Student: The target is a ferredoxin family protein: MKIYINEEFCSGCGICIEFCPKKILIPSSSLSKKGVFPPMVNKIEECTECKICELYCSDFAIAVEGDNHE

The starting design is a minibinder of 85 residues: SPKKVFALKILDKLKLIFGGVDKEVIEKADEIKELVKQNNFEEAKEKVDDLADRVLDVIENGGLSDKAKEGMARKAIERLRELLN

Co-folded model of the target and the binder:
């Protein structure tokens, strides 16, 4: 299971952090090049691959990839 | 490659937005998905313009009933161009 974050696309809205049911995502501790705090992955092992984060991201800045996506 | 993953996810979101709305958007998105899966980003980049034209045409003809979906569709095209450029 991998969660990709594209910091260049992210506006720092925090929706993915707020709505992740397992609280996988937390705010980054440092500013991105865009001057915001994008999400970072904290507890990847608890991810259920629900894909709520990528569904609600209007910036297309987060993507969930499961283990068998060859 | 993150570029490939993001491109495929954006194309899937467009298919979701336009499912039951416009078959041509679905077909063009699928064509680009296959090119991306093959790492043929040069041809994928060329086909994005055709997809963009169709998406905008459907929006302008009132094909989407939800302004949030219109906004997401326009942003999806923008992000695809940024990824594949």
């Amino acid at each position: 299971m991998k969660i990709y974050i594209n910091e260049e696309f992210c506006s720092g809205c925090g929706i993915c952090i707020e709505f992740c049911p397992k609280k996988i995502l937390i705010p980054s501790s440092s500013l991105s090049k865009k001057g915001v705090f994008p999400p970072m992955v904290n507890k990847i092992e608890e991810c259920t691959e629900c894909k709520i984060c990528e569904l609600y991201c209007s910036d297309f800045a987060i993507a969930v990839e499961g283990d068998n996506h060859e | 490659s993150p570029k490939k993953v993001f491109a495929l996810k954006i194309l899937d979101k467009l298919k979701l937005i336009f499912g039951g709305v416009d078959k041509e958007v679905i077909e063009k998105a699928d064509e680009i998905k296959e090119l991306v899966k093959q790492n043929n980003f040069e041809e994928a980049k060329e086909k994005v313009d055709d997809l963009a034209d169709r998406v905008l045409d459907v929006i302008e003809n009132g094909g989407l009933s939800d302004k949030a979906k219109e906004g997401m569709a326009r942003k999806a095209i923008e992000r695809l161009r940024e990824l594949l450029n």

Where do they meet?

Tutor: All structures and outcomes here come from comparing computed predictions, with nothing measured. On binder helix 1, P2 and V5 rest on target Y4, and F6 lies among target Y4, I5, N6, A61, I62 and A63. Binder K9 and K13 reach target E54. Binder I10 and K13 join K75, A76 and R79 of helix 4 around target F60, while binder R79, E82 and L83 cover target F9.

Student: Evaluate V5L+F6D: better binder, worse, or equivalent? V5 touches target Y4 and E65, and F6 lies against the target's strands.

Tutor: A far worse binder, by prediction. No reliable pose emerges. Putting a charge where a ring met a largely nonpolar patch is probably costly, though the two changes aren't separated.

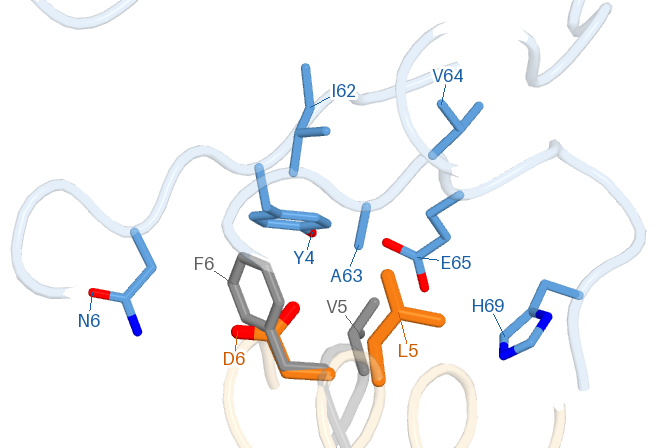
V5L+F6D near target Y4, N6, A63 and E65, with old side chains gray, new ones orange and target residues blue. The close-ups each come from a single predicted structure, whose polar contacts are dashed; the text counts only contacts that most of the models share.

Student: What does F6Q+K9R do to the interaction? Besides the ring on the strands, it replaces K9, which forms a salt bridge with target E54 and hydrogen-bonds to the V64 backbone, near the target's positive K51.

Tutor: It is predicted to loosen it. R9 keeps the lysine's contacts and adds target A63, but Q6 trades all the ring's packing for a hydrogen bond to target N6. That trade is the likelier cause.

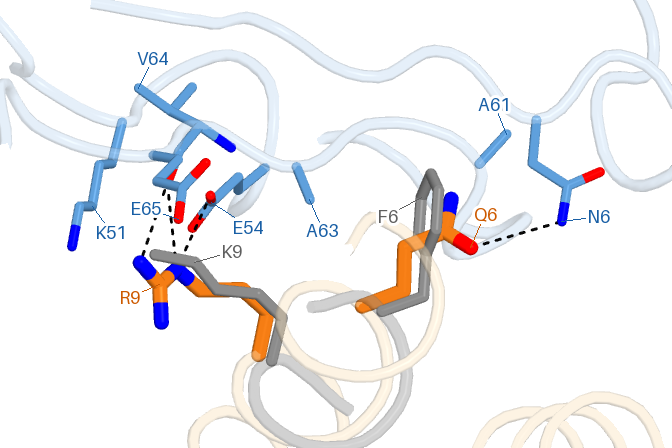
F6Q+K9R beside target N6, K51, E54 and V64.

Student: Classify binding with F6M+K13R as increased, decreased or unchanged. F6 covers the strand patch, while K13 touches target L55 and F60 and hydrogen-bonds to the backbone of E54 and L55.

Tutor: Predicted binding is about unchanged, so the start remains the running best. M6 keeps part of the patch but loses target A61 and I62. R13 preserves the lysine's contacts, and binder M72 now meets target F60. The changes could be neutral or could cancel.

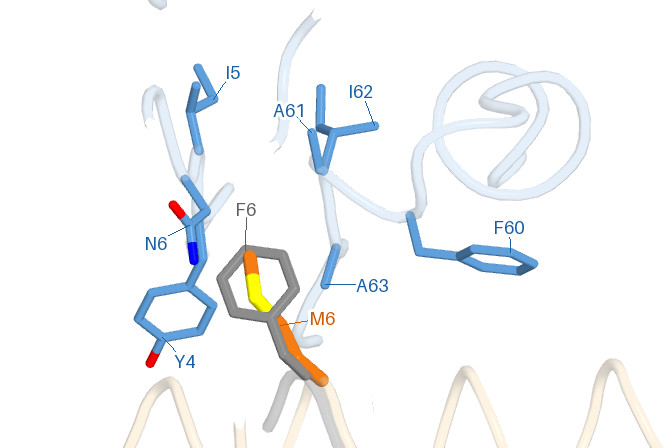
F6M among target Y4, I5, N6, A61, I62 and A63.

Student: How would you evaluate K9S+R79M? K9 pairs with target E54. R79 lies against target F9 and F60 and hydrogen-bonds to the backbone of F9 and D59.

Tutor: As a worse binder in the prediction. S9 hydrogen-bonds to target E54 but loses the salt bridge and the V64 bond. M79 keeps the packing without the backbone bonds, and binder E82 and L83 leave target F9. Losses on either helix could be responsible.

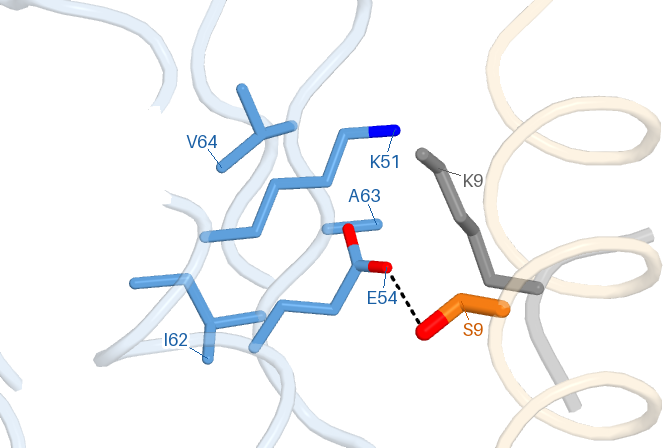
K9S near target K51, E54 and V64.

Student: Say what V5I+F6D does to the interaction. Both old residues touch target Y4, with F6 reaching across to I62 and A63.

Tutor: It loosens the modelled interaction greatly, leaving no trustworthy pose. Both mutants carrying D6 fail alike, which points to the aspartate without isolating it.

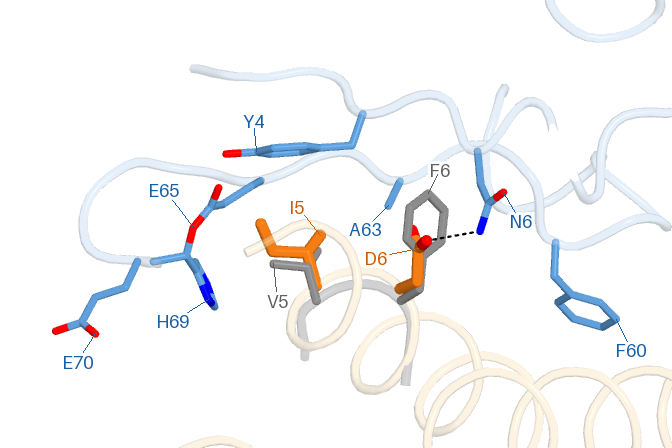
V5I+F6D near target Y4, N6, A63 and E65.

Student: Classify K13R alone, at the lysine that reaches target E54, L55 and F60.

Tutor: Predicted binding is increased, and this becomes the running best. R13 keeps the same backbone bonds and packing, and binder M72 gains contact with target F60. Arginine's broad, flat tip may suit those backbone carbonyls better. It also suggests that F6M cancels this gain when the two are paired.

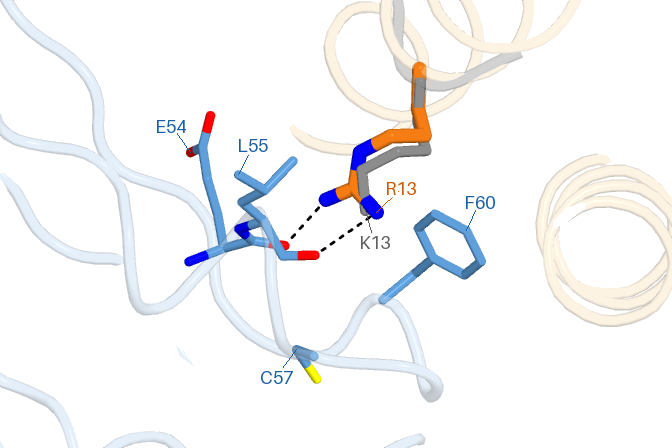
K13R beside target E54, L55, C57 and F60.

Student: Evaluate F6W, at the ring lying between target Y4 and A63.

Tutor: It is expected to be a far worse binder. With no dependable pose, there are no new contacts to read. Tryptophan is also aromatic and nonpolar, so its size or shape is the probable trouble.

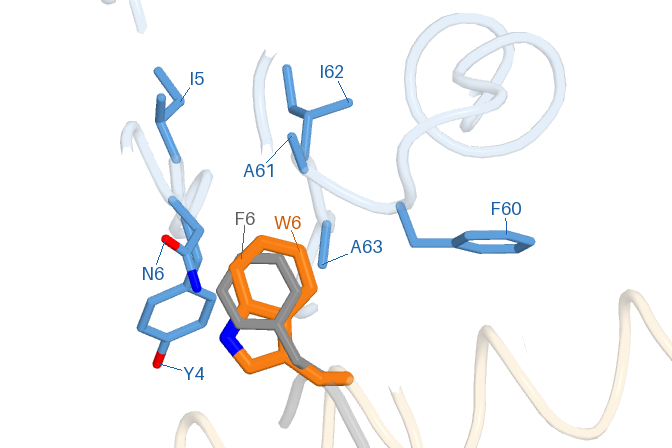
F6W among target Y4, N6, F60, I62 and A63.

Student: What does R13Y+M72G do to the interaction? R13 bonds to the backbone of target E54 and L55, and M72 rests on target S58 and F60.

Tutor: The predicted interaction loosens. Y13 touches target F60 but makes no backbone bonds, G72 only grazes that ring, and binder K9 loses its bond to target V64. Lost hydrogen bonds and lost packing may both contribute.

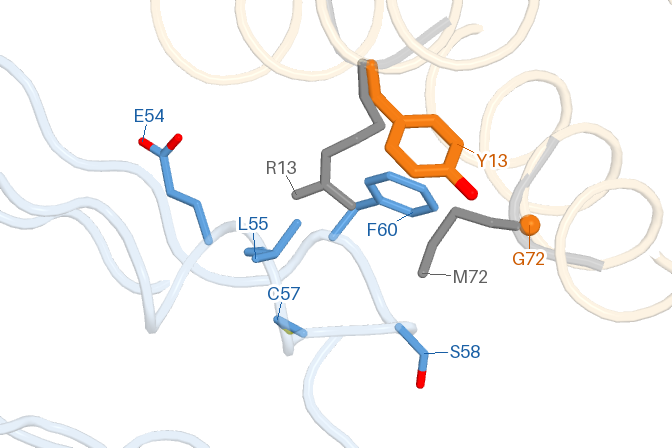
R13Y+M72G near target E54, L55, S58 and F60.

Student: Classify K9A+E82M. K9 bonds to target E54 and V64 near K51, and E82 leans on target F9.

Tutor: Computed binding is increased, and both changes join K13R in the running best. A9 simply touches target E54, and M82 stays on target F9. Binder V5 reaches target A63, and binder R13 and K75 gain backbone bonds to target C57 and S58, respectively. Binder R79 loses its bond to target F9 and a salt bridge with D59, but is no longer close to target K34. Less charge repulsion or a greasier partner for F9 could explain the gain.

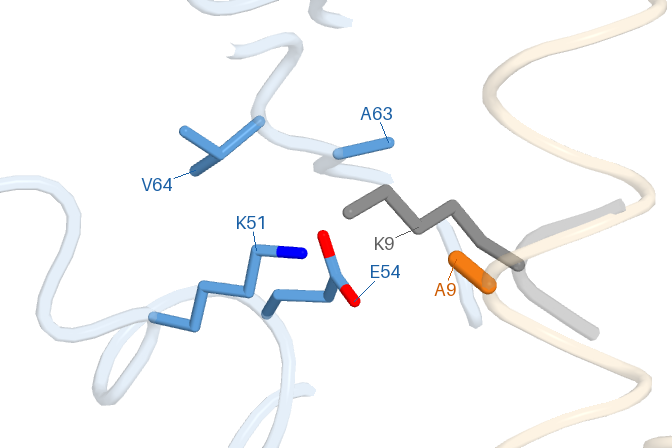
K9A near target K51, E54, A63 and V64.

Student: Is R79Y+L83W a better, worse or equivalent binder? Both old residues touch target F9, and R79 also meets target F60 and the D59 backbone.

Tutor: Far worse, as modelled. Both new rings still meet target F9, but the D59 hydrogen bond goes, and binder F6 loses target I5 and N6. The added bulk may shift how the binder sits.

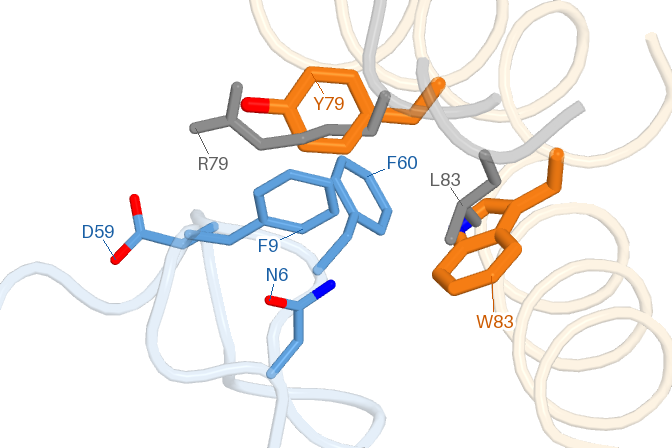
R79Y+L83W beside target N6, F9, D59 and F60.

Student: Say what F6W+L83V does to the interaction. F6 occupies the strand patch, and L83 touches target F9.

Tutor: It is predicted to loosen it severely. W6 reaches the same target residues as phenylalanine, while V83 has no lasting contact. Since F6W alone also fares badly, touching the same residues probably doesn't mean fitting them equally well.

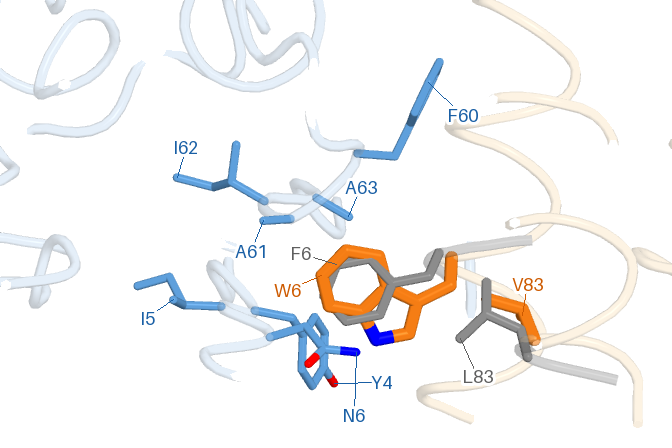
F6W+L83V with target Y4, N6, F60 and A63.

Student: Classify A7M+S65G. A7 is on helix 1 and S65 in a binder loop, neither in steady contact with the target.

Tutor: Binding is increased in the prediction, so both enter the running best. Neither new residue makes a steady contact either, so the contacts don't explain the gain.

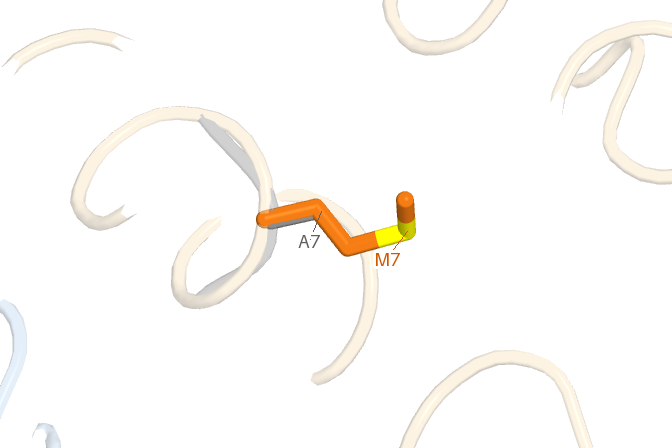
A7M, with no target residue close enough to draw.

Student: Evaluate L11N+L16A, both on helix 1. L11 has no regular target contact, and L16 just brushes target L55.

Tutor: A worse binder is predicted. Neither N11 nor A16 holds a target contact. Removing the leucines might weaken the binder's own packing, but the interface shows little to account for it.

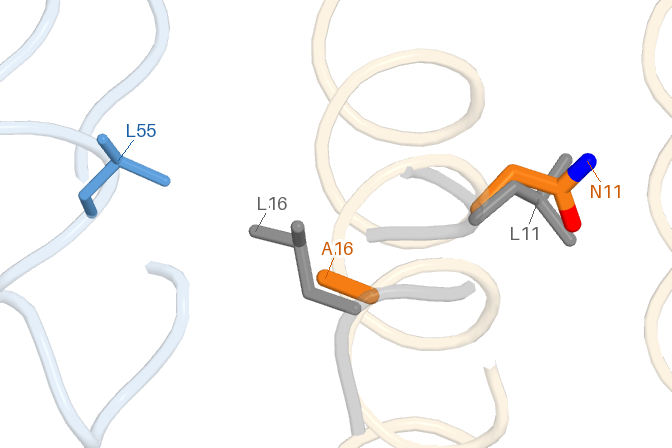
L11N+L16A with target L55.

Student: What does F6M+A9R do to the interaction? F6 spans the strand patch, and A9 touches target E54.

Tutor: The computed interaction loosens greatly. M6 misses target A61 and A63. R9 restores the bonds to target E54 and V64, but also the positive charge near K51. Binder V5 loses target A63, and binder K75 loses its bond to target S58. Poorer packing and a long, charged residue at position 9 may both hurt.

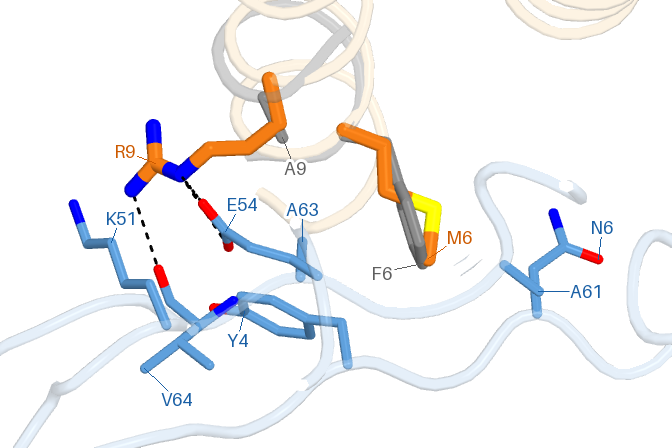
F6M+A9R near target Y4, K51, E54, A63 and V64.

Student: Classify S1R+L16I. S1, at the binder's tip, has no stable target contact, and L16 skims target L55.

Tutor: Predicted binding is decreased. R1 finds no steady partner and I16 still skims L55, so the contacts offer no reason.

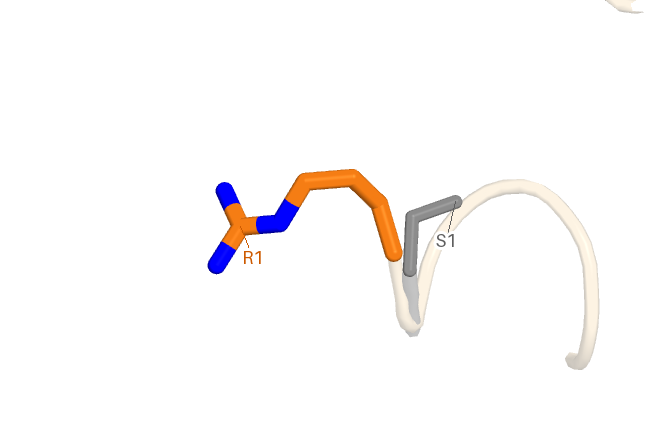
S1R, with no target residue near enough to show.

Student: Evaluate K15R+A68S, on helices 1 and 4. Neither old residue consistently touches the target.

Tutor: Roughly equivalent in predicted binding, so the running best stays. Neither replacement engages the target, which is probably why.

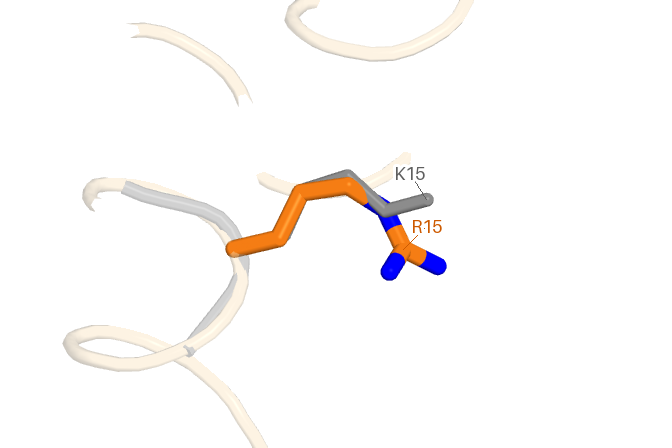
K15R, with no target residue within drawing distance.

Student: And what does A68S alone do to the interaction, given that A68 has no steady partner on the target?

Tutor: Nothing notable; the modelled interaction holds. S68 makes no lasting contact either, and the change isn't kept.

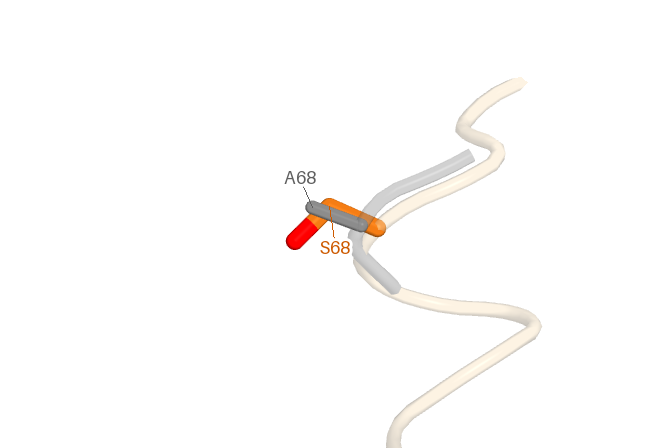
A68S, with no target residue close enough to appear.

Student: Which design is best overall?

Tutor: The one carrying A7M+K9A+K13R+S65G+E82M. It is predicted to bind far better than the start, with a confidently modelled interface: SPKKVFMLAILDRLKLIFGGVDKEVIEKADEIKELVKQNNFEEAKEKVDDLADRVLDVIENGGLGDKAKEGMARKAIERLRMLLN

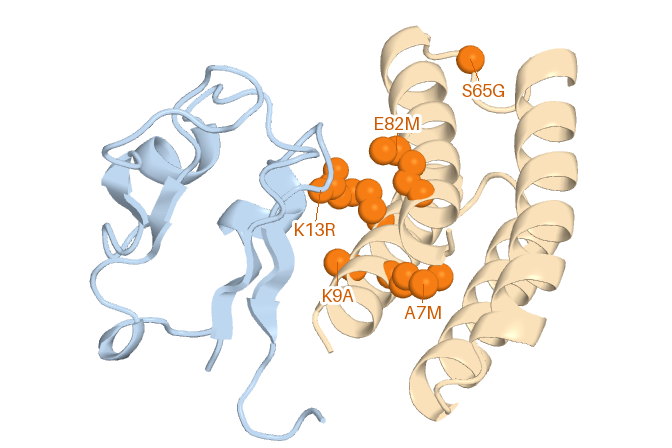
The final complex, with the target pale blue, the binder pale orange and side chains that differ from the start as orange spheres.

Student: So what does this target want from a binder?

Tutor: The predictions favor phenylalanine at binder position 6, on the patch formed by target Y4 to N6 and A61 to A63, with binder P2 and V5 alongside. They favor arginine at 13, bonding to the backbone of target E54, L55 and C57, the only gain traced to a single change. Target F60 is surrounded by nonpolar binder I10, M72 and A76 and the long side chains of R13, K75 and R79. Target F9 is covered by binder R79, M82 and L83. A small alanine at 9 is favored together with methionine at 82, so the salt bridge to target E54 appears dispensable. Binder M7 and G65 are also favored as a pair, for unclear reasons.

The predictions argue against tryptophan or methionine at binder position 6. On the weaker evidence of paired changes, they also discourage polar or charged residues there, bulky rings at 79 and 83, giving up the backbone bonds of R13 or R79, and replacing L11 and L16, even though those two hardly meet the target.